Researcher: The target is a Gfo/Idh/MocA-like oxidoreductase N-terminal domain-containing protein from Bacteroidota.

Target sequence: MNQILNVGLASFGMSGRVFHAPFIANHSFFKLYAIVERSNNYSREKYPQSKLYRSFDELLNDEAIDLIVVNTPVQTHYDFAKKALLHKKMYWLKNHLPQMATKPKNSIN

Starting minibinder sequence: EEEDEEEGEGGGIEVYYEEEEEDEETRRFVAELREEASRVRNRRSLRRTFASLMPKIHRFPHKSKSKIRFILIVVN

Predicted starting complex, target first:
Amino acid sequence: MNQILNVGLASFGMSGRVFHAPFIANHSFFKLYAIVERSNNYSREKYPQSKLYRSFDELLNDEAIDLIVVNTPVQTHYDFAKKALLHKKMYWLKNHLPQMATKPKNSIN
Amino acid sequence: EEEDEEEGEGGGIEVYYEEEEEDEETRRFVAELREEASRVRNRRSLRRTFASLMPKIHRFPHKSKSKIRFILIVVN
Repeated sequence: MNQILNVGLASFGMSGRVFHAPFIANHSFFKLYAIVERSNNYSREKYPQSKLYRSFDELLNDEAIDLIVVNTPVQTHYDFAKKALLHKKMYWLKNHLPQMATKPKNSIN
Repeated sequence: EEEDEEEGEGGGIEVYYEEEEEDEETRRFVAELREEASRVRNRRSLRRTFASLMPKIHRFPHKSKSKIRFILIVVN
């Protein structure tokens, strides 16, 4: 009953290249679906099947992604986590009628 | 501008999840992941903990209509 989870990798630096990407790509229950590289194309050689994005926001906008691994410098982590949580709330509110005002937690619709 | 591909020093894992399926089982599961993540002490334990958490996330039944179920923050 295991679904394959699409994983988005937020950077392709040293730990991304030597650990995170190989780990994800070599487990049958994950797919290394998308990788963010702001300026480089290093991922294309080994992971050409993955989508290449140029920003974290592009990663967030791809509705096929199930899990994001944020392996960027520590100074960016709070902002990226905040953007991801706000993106989910904004998406959720945008798809729901008249409850578009503030929603208490544990609400759907 | 410099690339954002550099790895940071120190270590930690922070777990964020989507709250659309706001049942107690999911919240307890995330708390367990966060507790395990809180034990990270160095780069070697960071990689070991990451390898432990990822299969657990996969095996946890999540039938949400949401686009993103979990966000795993890896501090390197």

Modeller: Every structure and every effect of a substitution described here is computed, not measured.

Researcher: I73, in the binder's second strand, rests against target V70 and H77. Does I73N leave predicted binding unchanged?

Modeller: No, it falls sharply, so the starting design remains the running best. The variant cannot be placed on the target with confidence. Lost packing may contribute, but without a reliable pose the cause is uncertain.

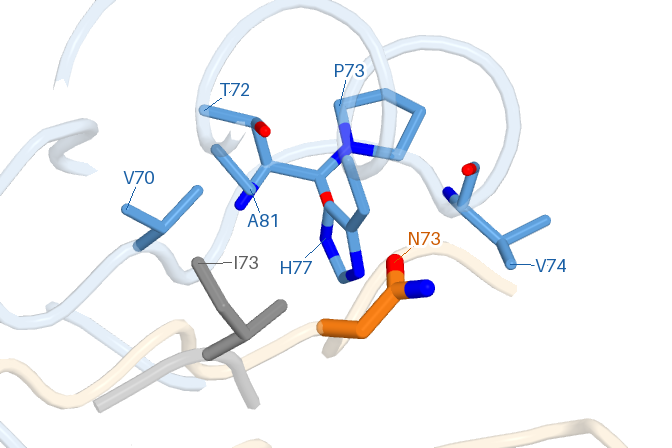
I73N laid onto the earlier pose near target V70, H77 and A81, with the old side chain gray, the new one orange and target residues blue. Only one of the repeated predictions is pictured each time, with dashes for its possible hydrogen bonds; the discussion ignores those that don't recur across predictions.

Researcher: Binder loop residue E5 touches target G13, and R47 in the second helix touches target F19. Is predicted binding better after E5R+R47Q, or not?

Modeller: Not better; about the same, and neither is kept. R5 has no lasting contact, while Q47 still meets target F19, suggesting that this contact needs no positive charge.

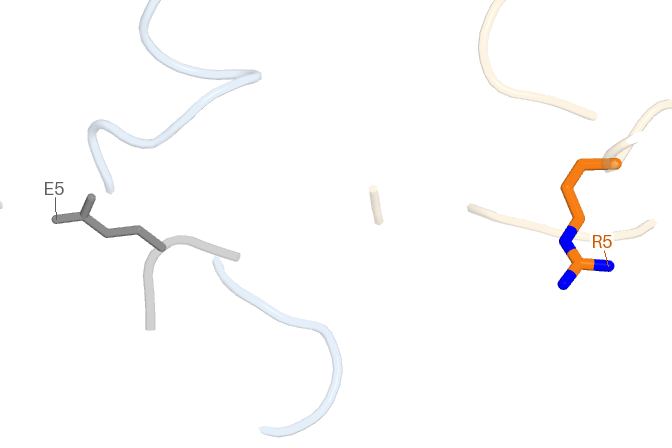
E5R, with the old binder laid onto the new pose and no target residue near enough to draw.

Researcher: In the binder's second helix, P55 grazes target F29 and F30, while H62 has no stable partner. What's the predicted effect of P55L+H62Q on binding?

Modeller: Positive, and this becomes the running best. L55 sits against target F29, and Q62 has no steady contact. The binder shifts, bringing R69 onto target W92 and F70 onto target K88, while H58 leaves target N2, Q3 and L5. Leucine plausibly suits both the helix and the aromatic patch better than proline, but the two substitutions are not tested separately.

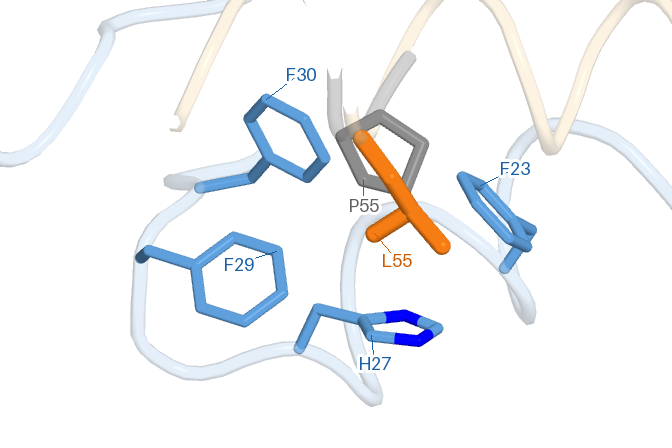
P55L beside target F23, H27, F29 and F30.

Researcher: Y16, in the binder's first strand, lies against target A81 and L85; R27, in its first helix, makes no regular contact. Does Y16N+R27E leave modelled binding unchanged?

Modeller: Yes, essentially, and the pair is not kept. Neither new residue holds on to the target. In the shifted pose, binder F70 and L72 gain backbone hydrogen bonds with target I68, which may offset the lost tyrosine packing.

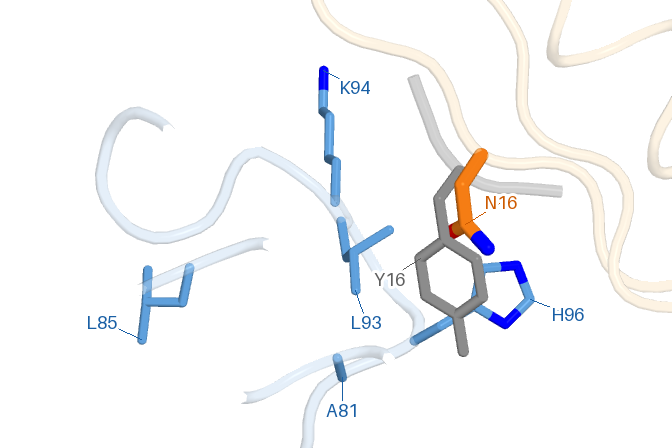
Y16N with target A81, L85 and L93.

Researcher: In the binder's second strand, R69 touches target W92, and L72 nestles among target I68, V70, A81 and A84. Is binding expected to be better after R69Y+L72V, or not?

Modeller: It's predicted to be worse, so both are dropped. Y69 only skims target I65 and D66. V72 makes backbone hydrogen bonds with target I68 and V70, but leucine's packing is gone. Valine may be too short for that hydrophobic site, though the tyrosine could also be responsible.

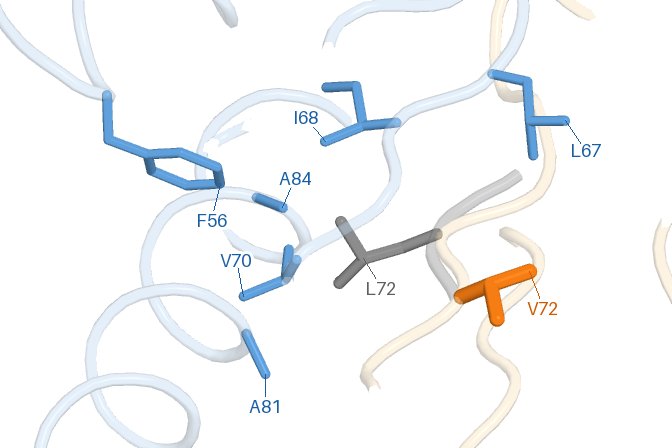
L72V among target I68, V70, A81 and A84.

Researcher: Binder loop residue E5 now brushes target P73, and E6 brushes target N71, T72 and H77. What's the computed effect of E5I+E6Y on binding?

Modeller: Neutral, so the running best stands. Neither new side chain finds a stable partner, and the pose moves, breaking binder E3's salt bridge to target R38. This loop seems to contribute little.

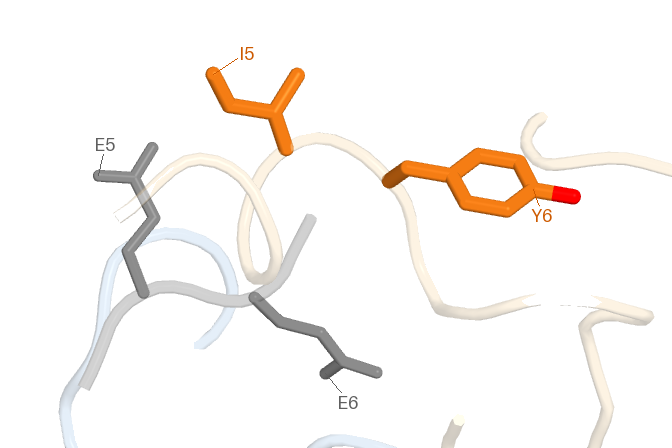
E5I+E6Y, with the old binder laid onto the new pose and no target residue within drawing range.

Researcher: Binder strand residue I71 pairs its backbone with target D66 and I68 and leans on target L67. Its neighbor L72 contacts target I68, V70, A81 and A84. Does I71R+L72M leave predicted binding unchanged?

Modeller: No, it drops steeply, and the pair is discarded. No reliable pose emerges. A charged arginine beside nonpolar target residues may disrupt the strand pairing, but methionine's share cannot be separated out.

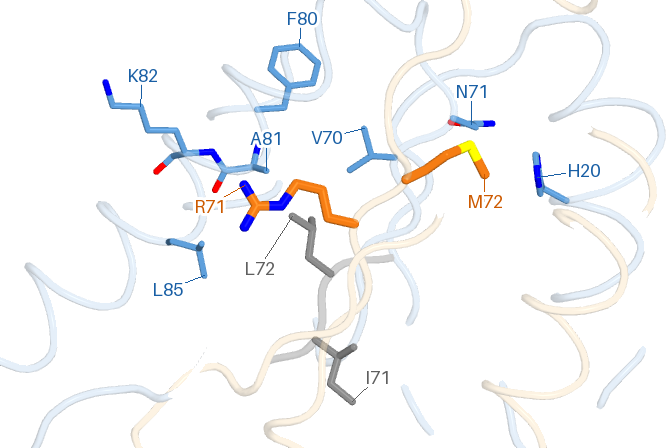
I71R+L72M laid onto the earlier pose, with target H20, V70, F80 and A81.

Researcher: Binder loop residue E3 forms a salt bridge with target R38, and I57 in the second helix lightly touches target L5 and L67. Is modelled binding better after E3S+I57R, or not?

Modeller: It's far worse in the prediction, with no trustworthy pose, and neither is kept. Other variants lose that salt bridge at little cost, so I suspect the charge placed near two target leucines, though I57R is not isolated.

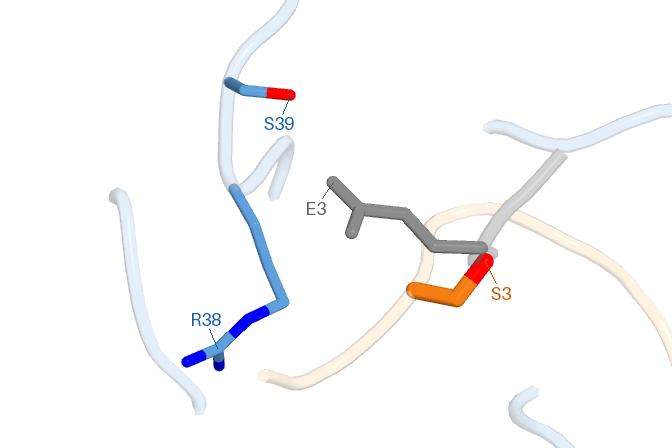
E3S beside target R38 and S39.

Researcher: V75, near the end of the binder's second strand, shares a backbone hydrogen bond with target V70. What's the predicted effect of V75I on binding?

Modeller: Neutral, and it is not adopted. I75 retains that bond, touches target H20 and adds a backbone hydrogen bond to target H77. The pose also shifts binder Y16 off target L85, so gains and losses may cancel.

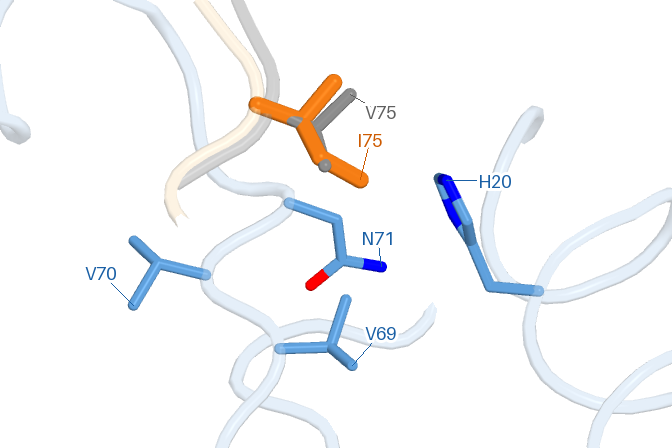
V75I with target H20, V69, V70 and N71.

Researcher: Binder loop residue E19 has no consistent target contact. Does E19R leave computed binding unchanged?

Modeller: No, it goes up, and E19R joins P55L+H62Q in the running best. R19 itself only grazes target K88. The binder resettles, with K67 forming a salt bridge to target D66 and R69 hydrogen bonding to the backbone of target L60 and D62. The benefit may be indirect, through that repositioning.

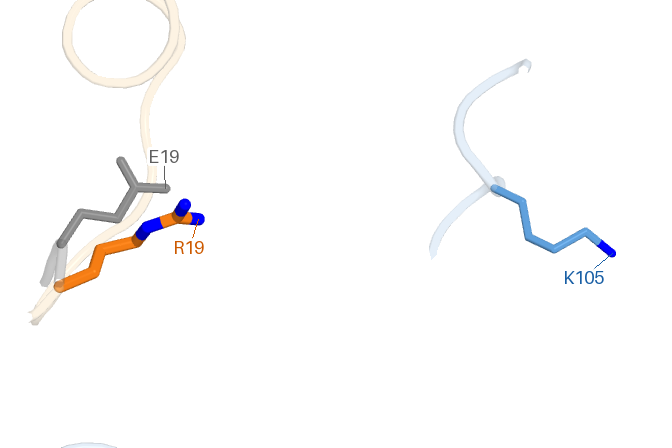
E19R with target K105.

Researcher: A51, in the binder's second helix, sits against target F23. Is predicted binding better after A51P, or not?

Modeller: It's worse, so alanine stays. P51 touches both target F19 and F23, but the pose changes and the polar bonds just gained by binder K67 and R69 disappear. Proline lacks the backbone NH that a helix uses for hydrogen bonding, so distortion is a plausible cause.

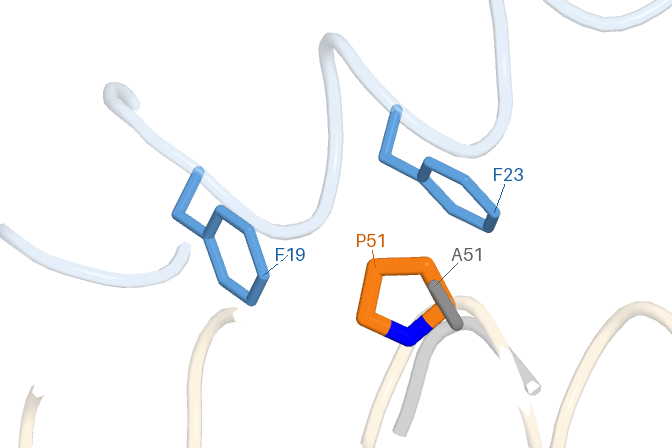
A51P next to target F19 and F23.

Researcher: M54, on the same binder helix, is surrounded by target F23, F30, L67 and V69. What's the modelled effect of M54W on binding?

Modeller: Strongly negative, and methionine stays. The variant has no dependable placement. A flexible methionine can adapt to this hydrophobic pocket, whereas tryptophan's rigid double ring probably cannot fit.

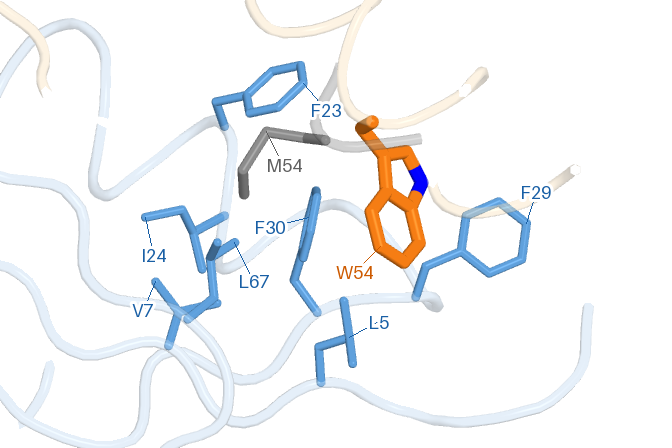
M54W amid target L5, F23, F30 and L67.

Researcher: On the binder's second strand, R69 bonds to the backbone of target L60 and D62 and touches target I65 and D66. Binder F70 pairs its backbone with target D66 and I68. Does R69Q+F70V leave predicted binding unchanged?

Modeller: Yes, roughly, and neither is carried forward. Q69 only brushes target D66, but V70 preserves both backbone bonds and meets target L67. The intact pairing, with new hydrogen bonds from binder E14 and E18 to target H77 and H87 respectively, may make up for the arginine.

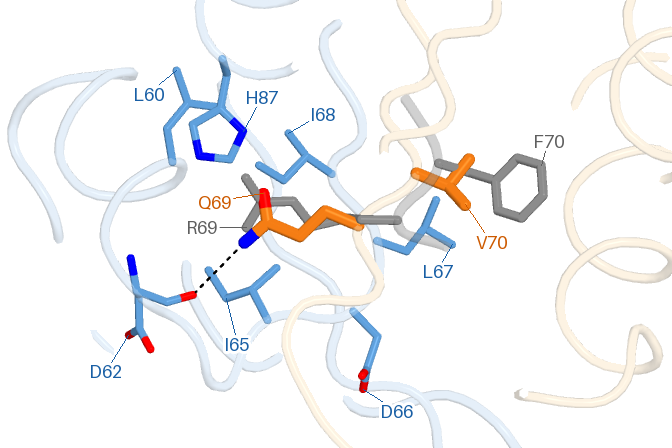
R69Q+F70V with target L60, D62, D66, L67 and I68.

Researcher: Binder I73 now contacts target V70, H77 and A81, while N76, at the strand's tip, skims target S15. Is computed binding better after I73D+N76D, or not?

Modeller: Not better; about level, so the running best holds. D73 still lies against target V70 and H77 and hydrogen bonds to that histidine, while D76 bonds to target S15. These polar bonds may compensate for the smaller nonpolar surface.

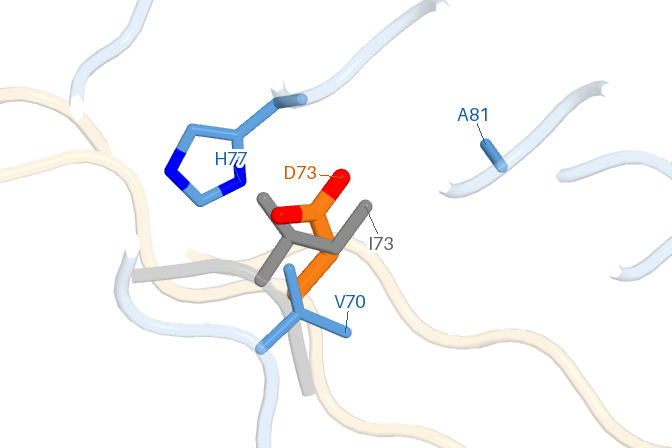
I73D near target V70, H77 and A81.

Researcher: Take that same binder isoleucine, against target V70, H77 and A81. What's the predicted effect of I73K alone on binding?

Modeller: Neutral, and it is not kept. K73 still contacts target V70 and H77, presumably through its hydrocarbon stem. This position therefore accepts either charge here. The contacts don't explain why asparagine fares so badly, although that variant comes from a different running best.

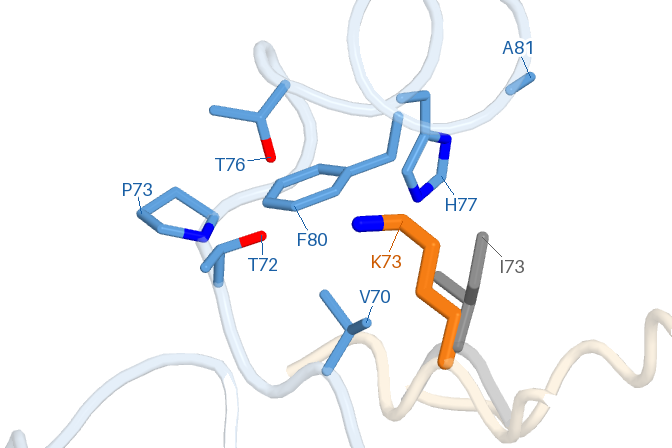
I73K with target V70, H77, F80 and A81.

Researcher: Binder loop residue E20 makes a salt bridge with target K88. Does E20Q leave modelled binding unchanged?

Modeller: Yes, about unchanged, and glutamate stays. Q20 gives up the bridge and just reaches target Y91 and N95. The charge pair appears to be worth little, as is common when water competes for both partners.

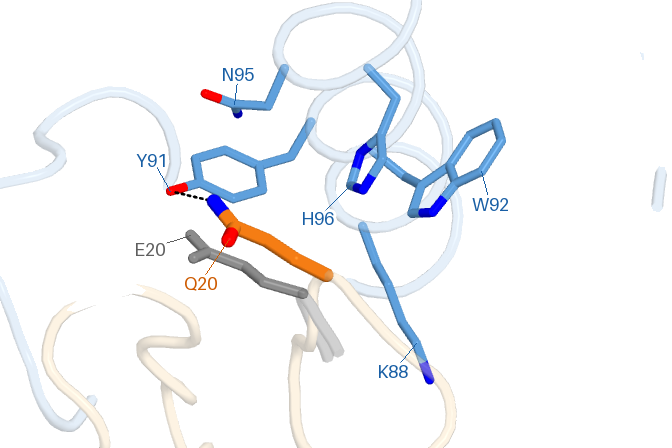
E20Q near target K88, Y91 and N95.

Researcher: Binder strand residue Y16 touches target A81 and L85, and helix residue R47 touches target F19. Is predicted binding better after Y16F+R47Q, or not?

Modeller: Not better; much the same, so neither is adopted. F16 keeps target A81 but loses L85, and Q47 again meets target F19. Neither the tyrosine's hydroxyl nor the arginine's charge seems essential.

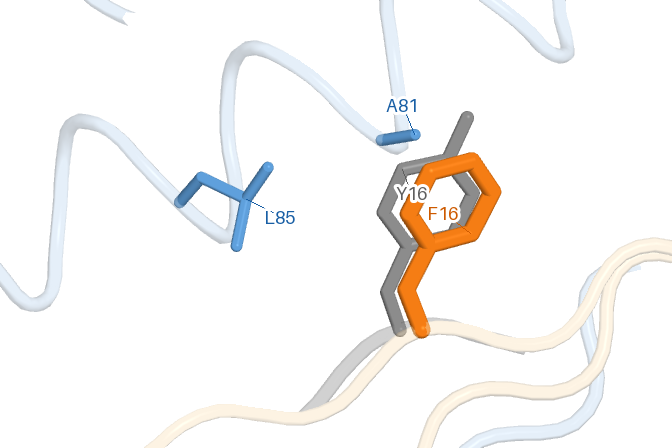
Y16F beside target A81 and L85.

Researcher: Binder F70 pairs with the target strand at D66 and I68. What's the computed effect of F70A on binding?

Modeller: Neutral, leaving the running best as it is. The pose shifts, but A70 keeps both hydrogen bonds. They belong to the backbone, which probably explains why the ring is dispensable.

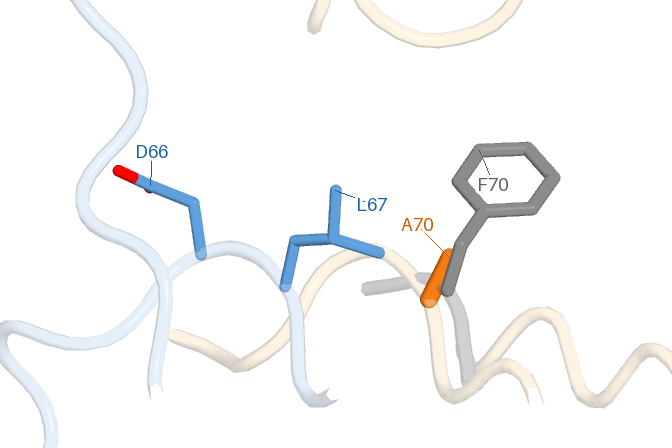
F70A with target D66 and L67.

Researcher: Neither G12 in the binder's first strand nor P61 in its second helix has a stable target contact. Does G12R+P61L leave predicted binding unchanged?

Modeller: No, it rises greatly, making this the running best. R12 hydrogen bonds to target H77, and L61 settles against target L5. Binder Y17 and E18 also gain hydrogen bonds to target K88 and H87 respectively. Besides adding contacts, replacing glycine in a strand and proline in a helix may steady both elements. Neither substitution can be credited alone.

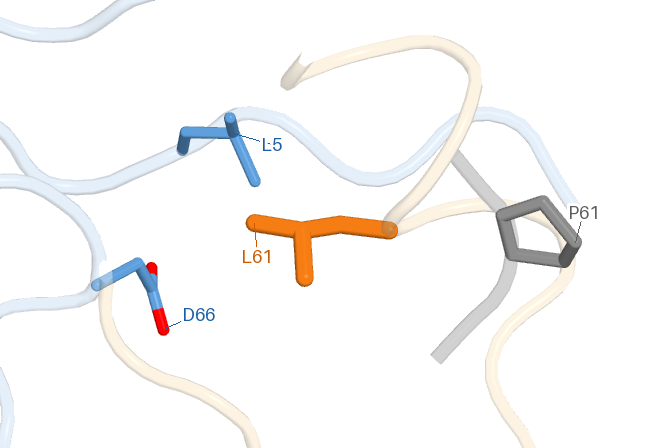
P61L beside target L5 and D66.

Researcher: Which design is best overall?

Modeller: The one carrying G12R+E19R+P55L+P61L+H62Q. Its interface is modelled with confidence, and it is predicted to bind far better than the start.

Final sequence: EEEDEEEGEGGRIEVYYEREEEDEETRRFVAELREEASRVRNRRSLRRTFASLMLKIHRFLQKSKSKIRFILIVVN

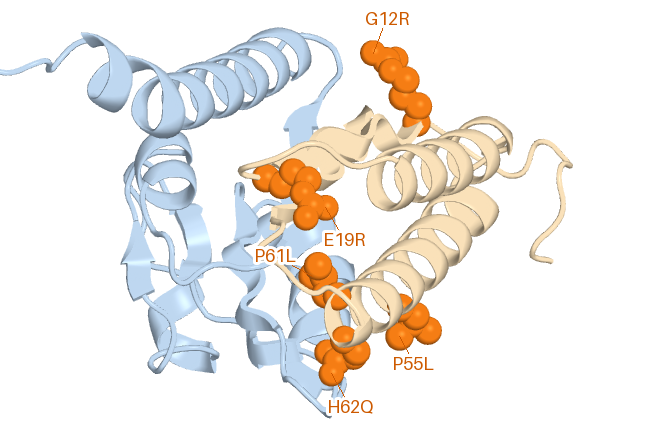
The final complex, with the target pale blue, the binder pale orange and side chains that differ from the start as orange spheres.

Researcher: What does this target want from a binder?

Modeller: The predictions favor a helix with a nonpolar face and a strand that pairs with the target's own. On the helix, binder F50, A51, M54, L55, I57 and L61 cover target L5, F19, F23, F29, F30, L67 and V69. Alanine is preferred over proline at 51 and flexible methionine over tryptophan at 54, while leucines replace prolines at 55 and 61 in improved pairs.

Binder F70, L72, V74 and N76 make backbone bonds along the target from D66 to V74. Position 70 can be small and 73 can be charged, but isoleucine at 71 and leucine at 72 are the safer choices. Around this core, the predictions favor arginine at binder 19 and, together with L61, an arginine at 12 that reaches target H77.

They argue against proline or excess bulk in the helix's contact face, and against asparagine at 73, at least in the starting design. Arginine at 57 or 71 and the combination R69Y+L72V also look worth avoiding, though that evidence comes only from paired substitutions.